# An antibody Fv against a helical face of flavin reductase

The surface this antibody Fv covers on a *Micromonospora* flavin reductase is mostly helical. Tyrosines and an isoleucine lie among small residues such as serine, threonine and alanine, with acidic side chains toward one end.

Target sequence: MTGGAERSGRRSDEHAPVTPGWSCGSCGEDWPCATRRSRLLEEYGDRATLSIYLGSCLAAATQDLHGSSVTSLQDRFIGWLPRGPRSS

Starting Fv: VH: QLQLQESGPGLVKPSETLTLTCTVSGGSITSSGDLWVWIRQPPGKGLEWIGHIFGSGVTNYNPSLKSRVTVSVDTSKNQFSLKLNSVAATDTALYYCARFNPKGKIKGFDIWGQGTLVTVSS VL: QSALTQPASVSGSPGQSITISCTGTSSDFGGFDVVSWYQQHPGKAPELMIYKVSKRPSGVSDRFSGSKSGNTASLTISGLQAEDEADYYCSSVSINTAFVFGGGTKLTVL

Modelled complex:
């Protein structure tokens, strides 16, 4: 038995997007996947920061994903973000 | 204390490529979440966003310039750069680099370079 | 690329309050509530005065306040002083562009 040493485990658990198709490189779901969404919320503790990052990703994805409507992509990249009421 | 300084040519001929560099000092260009931005201001006119790059390499550009513009980062030199192809007289402007600070307490363009004037003239 | 609409100029006397408006489409604001305001004196780089619609950075006078209702953001300067004479720009994050600026407003203090 000699074939067990090589592993595809070099695919990281980063859940990074694979462009231009914008699938998750770890789980194959549409990016941002559920795992990535949870990690983004933790990493970016401020929803305003995350929206700027995902808005930049949305701009790139709109260029890549010709068959999807702008509304569909907006829901996918931005629409899942929680929105708090204005406090000031 | 983070500082930004633009460098590059003050004069560029029409149809040539403008290349500007912003040197970041007092902080790392790879700081998580920081956004590195190019903004210009034609003489006597308003501010125009050109494009930006995250430390992760994700970019976005003003649609009116997208076909001609590239923003890149050089982490070894702690710099980010603007390349604007096929310049015309309407590209004459004061060019700023700036930091948008999305992860600090301040959520805005809180650090600006001094600006560098670029004139496009034959 | 459209810009946010600001009045070209506003004026006021020392001690008065003035308001500068910044109007766009829902797409121009992108639903992010990331509206900021910049003051620019002649020959100087812009300076951040207000971020996230209504918050002030450390060192910015509480005479400066910001608000937003629907697709119109506002900067209000109370107790107007000569040093407030400058150009003012709003900025937001749009769905189709990361950042958009207003056309700018020249404030004159009479």
């Amino acid at each position: 038995m000699t074939g067990g040493a090589e592993r595809s485990g070099r695919r990281s658990d980063e859940h990074a997007p694979v462009t231009p198709g914008w699938s998750c490189g770890s789980c194959g779901e549409d990016w941002p996947c559920a795992t990535r969404r949870s990690r983004l919320l933790e990493e970016y503790g401020d929803r305003a920061t995350l929206s700027i990052y995902l808005g930049s990703c949305l701009a790139a994805a709109t260029q890549d994903l010709h068959g999807s409507s702008v509304t569909s992509l907006q829901d996918r990249f931005i629409g899942w973000l929680p929105r708090g009421p204005r406090s000031s | 204390q983070l500082q930004l300084q633009e460098s590059g040519p003050g004069l560029v001929k029409p149809s040539e490529t403008l290349t500007l560099t912003c040197t970041v000092s007092g902080g790392s260009i790879t700081s998580s979440g920081d956004l590195w931005v190019w903004i210009r201001q034609p003489p006597g006119k308003g501010l125009e966003w050109i494009g930006h790059i995250f430390g992760s390499g994700v970019t976005n550009y003003n649609p009116s310039l997208k076909s001609r513009v590239t923003v890149s980062v050089d982490t070894s030199k702690n710099q980010f750069s603007l390349k604007l192809n096929s310049v015309a007289a309407t590209d004459t402007a004061l060019y700023y680099c700036a930091r948008f600070n999305p992860k600090g307490k301040i959520k805005g363009f809180d650090i600006w370079g001094q600006g560098t004037l670029v004139t496009v003239s034959s | 690329q459209s810009a946010l609409t600001q009045p070209a100029s506003v004026s006021g006397s020392p001690g008065q309050s003035i308001t500068i408006s910044c109007t766009g489409t829902s797409s121009d604001f992108g639903g992010f509530d990331v509206v900021s305001w910049y003051q620019q004196h002649p020959g100087k780089a812009p300076e951040l005065m207000i971020y996230k619609v209504s918050k002030r950075p450390s060192g910015v006078s509480d005479r400066f306040s910001g608000s937003k209702s629907g697709n119109t953001a506002s900067l209000t300067i109370s107790g107007l002083q000569a040093e407030d004479e400058a150009d003012y720009y709003c900025s937001s994050v749009s769905i189709n562009t990361a950042f958009v600026f207003g056309g700018g407003t020249k404030l004159t203090v009479l």

Numbering is sequential along each chain. Binder residues carry the prefix VH or VL, and residues without a prefix belong to the target. All structures and effects on binding described here come from computational prediction, not from laboratory measurement.

In the starting complex, CDR-H2 gathers around target S56: VH H52 hydrogen-bonds to it, while VH F54, VH V58 and VH N60 rest against it. In CDR-H3, VH F100 meets I52, VH P102 meets T49, and VH K103 forms a salt bridge with E43. The light chain covers A48, S51 and I52. Each mutant is made from, and compared with, the running best, initially this design.

## CDR-H2 and the patch around target Y53

After VH S32A + VH F54M, the predicted affinity for the target is lower. VH S32, in CDR-H1, has no consistent target contact, whereas the VH F54 ring lies against I52, Y53 and S56. A flexible methionine may replace that flat surface poorly, but the mutant cannot be placed reliably, and the effects of its mutations cannot be separated.

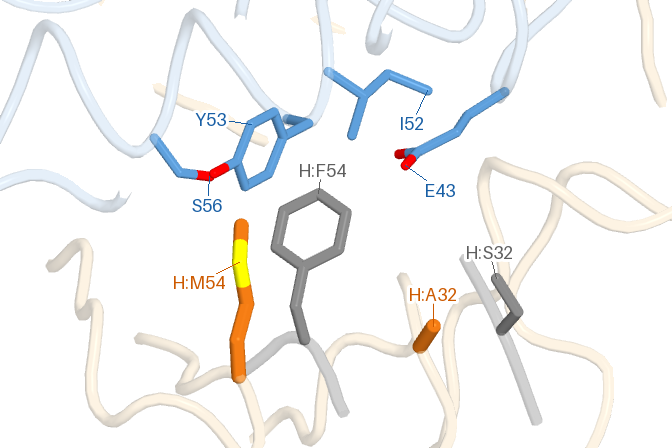
VH S32A + VH F54M with target E43, I52, Y53 and S56, showing old side chains in gray, new ones in orange and target residues in blue. In every panel, a dashed line is a polar contact in that particular model; only those that persist from model to model count as bonds in the text.

The VH F54I mutant is expected to bind the target less well. Its position on the target is uncertain, so its contacts are unknown. Because isoleucine is also nonpolar, the result suggests that shape matters here as well as hydrophobicity.

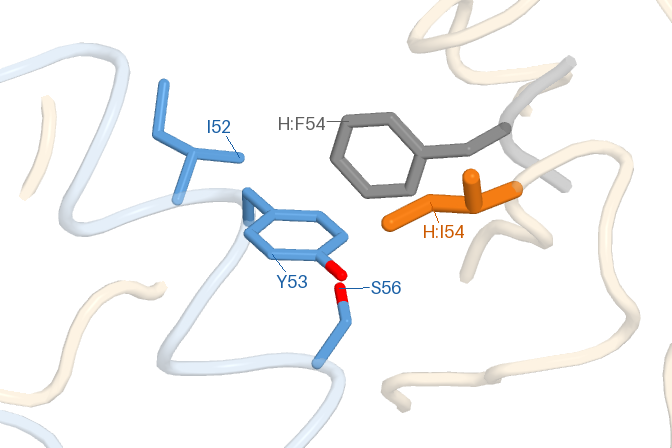
VH F54I beside target I52, Y53 and S56.

VH F54G + VL I95V greatly destabilizes the modelled complex. Glycine removes the ring altogether, while valine shortens a CDR-L3 residue with no regular target partner. No dependable binding geometry emerges. Loss of the ring is the likelier cause, although this pair does not isolate it.

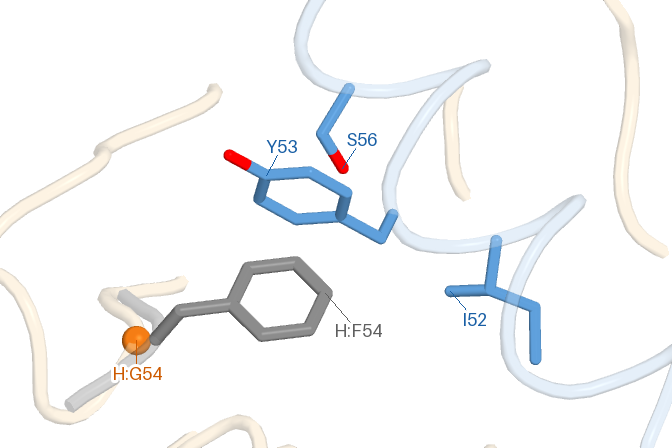
VH F54G with target I52, Y53 and S56, the mutant superimposed on the earlier design's pose.

After VH F54Y + VH K107L, the computed affinity is about the same. Tyrosine stays against Y53 and S56 and hydrogen-bonds to the Y53 backbone, but leaves I52. In CDR-H3, VH K107 only grazes D46 and T49, and its replacement only grazes A48 and T49. The Fv shifts, bringing VH N60 against A59. Another aromatic ring appears acceptable, at least in this pairing, and the starting design remains the running best.

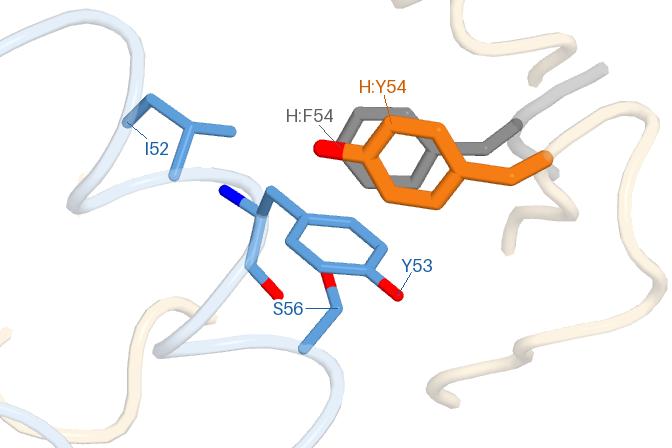
VH F54Y beside target I52, Y53 and S56.

## Along the helix from target T49 to C57

The VH V58L + VH P102L mutant is predicted to bind far better. In CDR-H2, VH L58 keeps valine's contacts with S56 and C57 and also reaches Y53. In CDR-H3, VH L102 retains proline's packing and backbone hydrogen bond with T49. The longer side chains plausibly fill space along the helix, though neither can take the credit alone. Both mutations are carried forward.

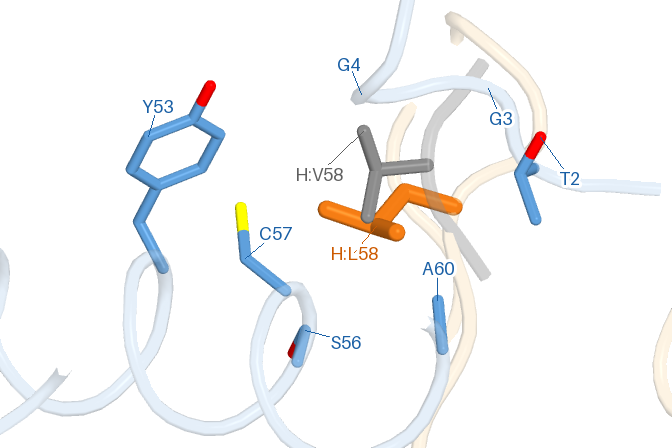
VH V58L with nearby target residues, including Y53, S56, C57 and A60.

VH N60P strongly destabilizes the predicted complex. Proline still touches S56, but the Fv moves: VH L58 exchanges S56 for W22, and VL F99 parts from I52. VH K66 gains contact with Q63, and VH K107 a hydrogen bond to T49. Proline restricts the backbone and lacks an amide hydrogen, so it may distort this end of CDR-H2.

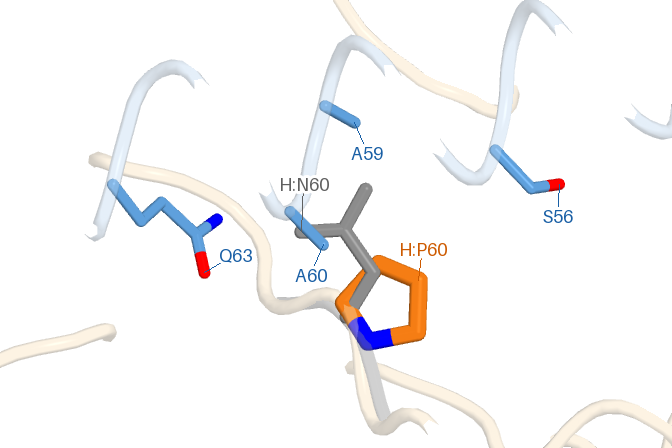
VH N60P with target S56, A59, A60 and Q63, the old binder superimposed on the new pose.

## The CDR-L1 edge

After VL G31A, the predicted affinity is higher. Glycine has no lasting target contact, and alanine merely brushes G84. Across the interface, VH K107 gains hydrogen bonds to T49 and the Y44 backbone, while VH F100 moves from I52 to T49. The benefit may be indirect, perhaps through a less flexible CDR-L1. This mutant becomes the running best.

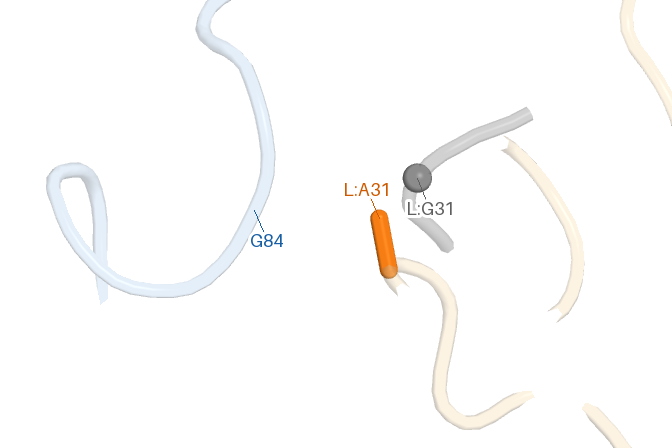
VL G31A beside target G84.

## The heavy-chain loops at target Y44 and Y53

The VH T59Y + VH L102Y mutant is expected to bind far worse. VH position 59 only skims the target with either side chain. In the running best, VH L102 lies against Y44, T49 and I52, and tyrosine there gives up I52 and the backbone hydrogen bond to T49. VH K107 trades its Y44 backbone bond for a salt bridge with D46, and VH F100 leaves T49. A ring may be too bulky at VH 102, though VH T59Y could contribute.

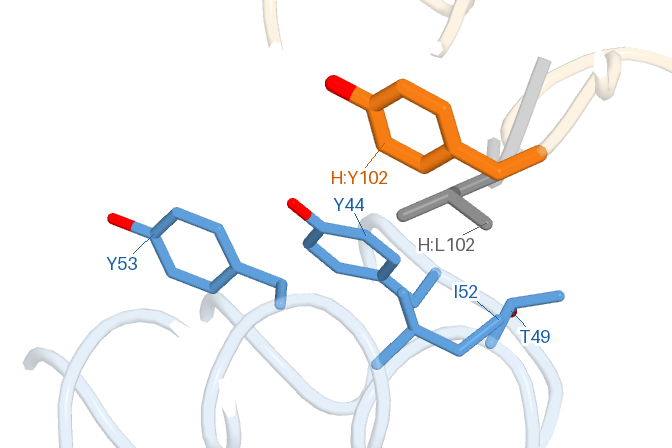
VH L102Y among target Y44, T49, I52 and Y53.

VH F54P severely destabilizes the computed complex. Phenylalanine, which at this stage rests on Y53, gives way to a proline with no persistent contact, and the Fv adopts a different orientation. This fits a preference for an aromatic ring, possibly compounded by backbone strain.

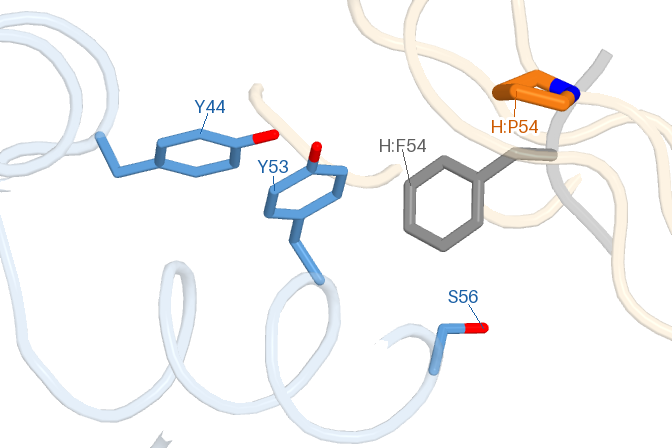
VH F54P with target Y44, Y53 and S56.

After VH L102F, the modelled affinity is much lower. Phenylalanine still reaches Y44, T49 and I52, yet the backbone hydrogen bond to T49 disappears. So do the VH K107 bonds to Y44 and T49, and VH F100 slips from T49 back to I52. Proline and leucine preserve the backbone bond at VH 102, while neither aromatic residue does, suggesting that a large ring displaces the loop's polar groups.

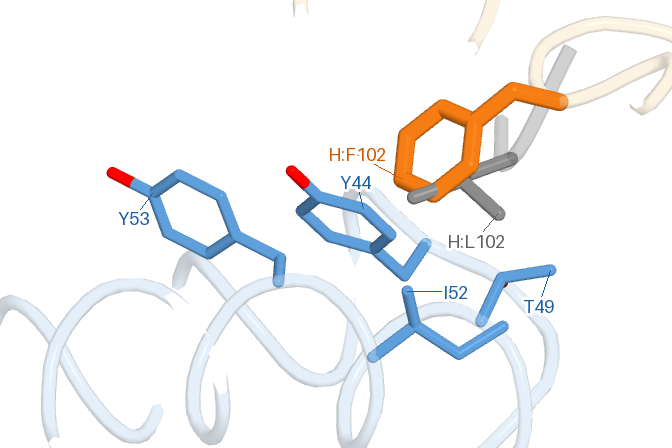
VH L102F among target Y44, T49, I52 and Y53.

## The light-chain rim and neighbouring CDR-H3

The VL I95Q mutant is predicted to bind better. Isoleucine by now touches I78, whereas glutamine has no settled target partner. A polar amide may suit a partly exposed position in CDR-L3, but the contacts do not explain the gain. The mutation joins the running best.

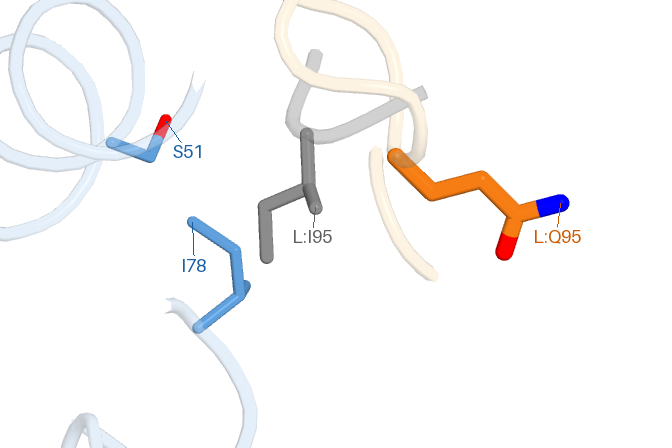
VL I95Q with target S51 and I78.

VL D33W destabilizes the predicted complex. Neither side chain at this CDR-L1 position engages the target consistently. However, VH K107 exchanges its hydrogen bonds to Y44 and T49 for simple packing against D46 and T49, and VL T97 loses S51. VH L102 gains Y53, apparently without making up for those losses.

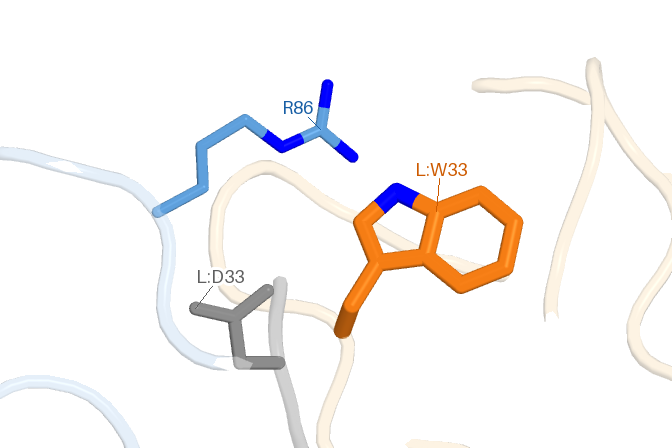
VL D33W with target R86, the old binder superimposed on the new pose.

After VH K107L, the expected affinity is far lower. Leucine lies against A48 and T49, but its side chain cannot donate lysine's hydrogen bonds to T49 and the Y44 backbone. The Fv shifts, and although VH K105 takes up the Y44 bond, VH L58 loses Y53 and S56, and VH N60 loses S56. The same mutation was tolerated alongside VH F54Y, perhaps because the lysine was hardly engaged in the starting design. The cost of a mutation can thus depend on its background.

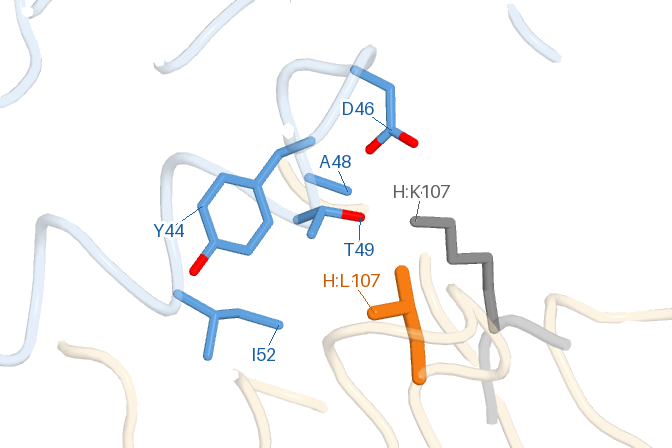
VH K107L with target Y44, D46, A48, T49 and I52.

The VL D33A mutant is computed to bind less well. Like aspartate, alanine makes no sustained contact. Again VH L102 gains Y53 and VH K107 loses its hydrogen bond to T49. Since a small and a large replacement share this effect, the aspartate may help position CDR-H3, possibly through its charge.

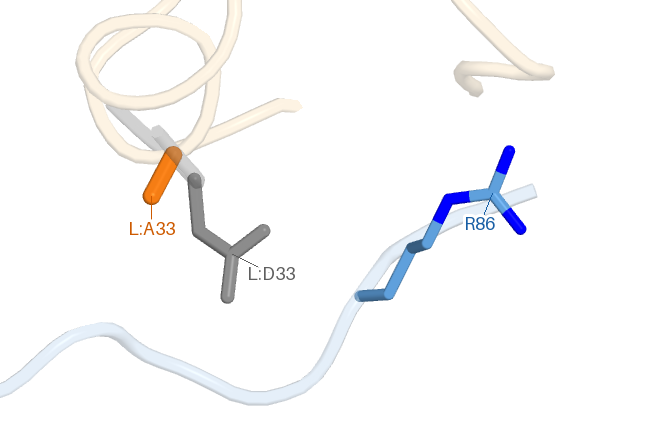
VL D33A with target R86.

## Polar side chains facing target S56, E43 and S51

VH N60S destabilizes the modelled complex. Asparagine sits against S56, which the shorter serine scarcely reaches. Taken with the proline mutant, this suggests that the position needs both sufficient reach and an undistorted backbone.

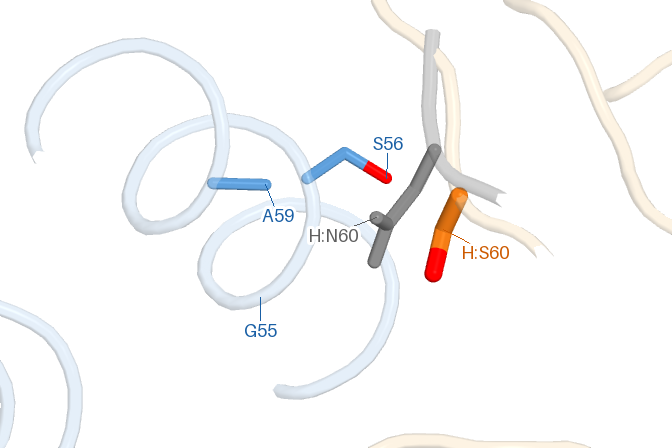
VH N60S beside target G55, S56 and A59.

After VH K103N, the predicted affinity is much lower. Lysine lies along E43 and Y44 and pairs its positive charge with the E43 carboxylate. Short, neutral asparagine loses the salt bridge and keeps only a glancing contact with Y44, while VH K107 loses its bond to the Y44 backbone. Charge and length probably both matter, and new packing elsewhere against I52 and S51 does not compensate.

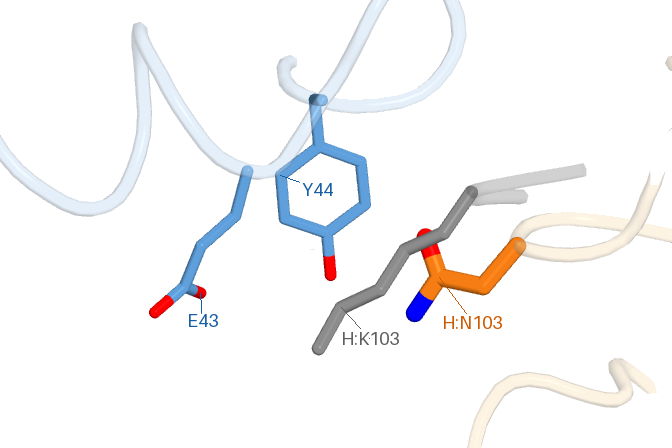
VH K103N beside target E43 and Y44.

The VL T97N mutant is expected to bind about equally well. Threonine in CDR-L3 contacts S51, G55 and I78, and asparagine keeps S51 and I78. The G55 contact seems dispensable, and the running best is unchanged.

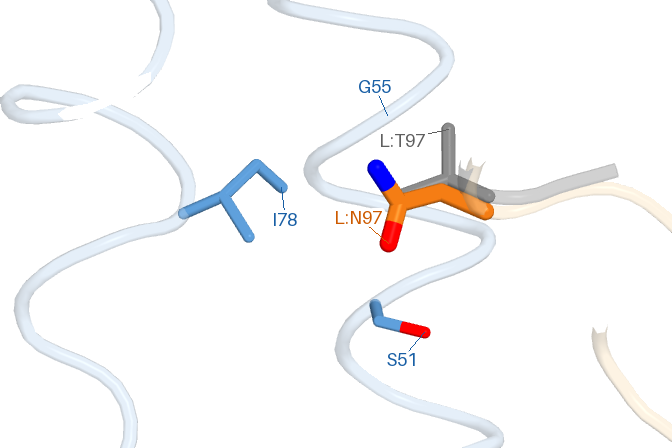
VL T97N with target S51, G55 and I78.

## The interface as a whole

The best design overall carries VH V58L + VH P102L + VL G31A + VL I95Q. It is predicted to bind far better than the starting Fv, and its interface is modelled with confidence.

Final Fv: VH: QLQLQESGPGLVKPSETLTLTCTVSGGSITSSGDLWVWIRQPPGKGLEWIGHIFGSGLTNYNPSLKSRVTVSVDTSKNQFSLKLNSVAATDTALYYCARFNLKGKIKGFDIWGQGTLVTVSS VL: QSALTQPASVSGSPGQSITISCTGTSSDFGAFDVVSWYQQHPGKAPELMIYKVSKRPSGVSDRFSGSKSGNTASLTISGLQAEDEADYYCSSVSQNTAFVFGGGTKLTVL

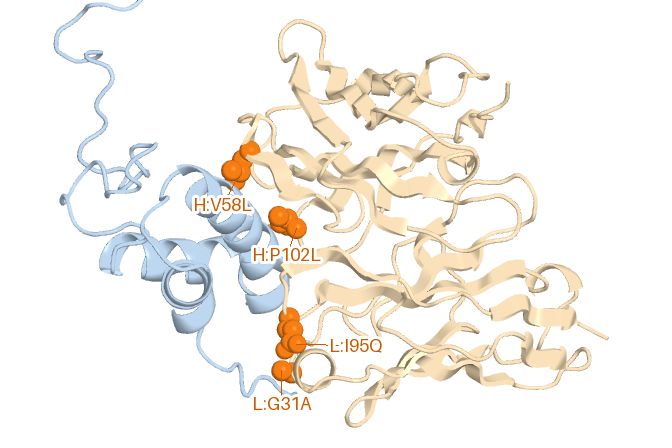
The whole final complex, with the target in pale blue, the binder in pale orange and side chains that differ from the start as orange spheres.

The predictions favor a binder whose heavy chain supplies most of the interface. Around target Y53, S56 and C57, they favor an aromatic ring at VH 54 and asparagine at VH 60, alongside the hydrogen bond from VH H52, which was never varied. Leucines at VH 58 and VH 102 are favored as a pair, with the backbone of the latter bonded to T49. Toward the acidic end, the preference is for long, positively charged donors: VH K103 for E43, and VH K107 for T49 and the Y44 backbone.

In the light chain, VL F32, VL V34, VL V93 and VL F99 provide nonpolar cover around A48 and I52. At the rim, the predictions favor alanine at VL 31, aspartate at VL 33 and glutamine at VL 95, and accept threonine or asparagine at VL 97. They disfavor proline at VH 54 or VH 60, nonaromatic side chains at VH 54, aromatic bulk at VH 102, and loss of the lysine at VH 103 or VH 107.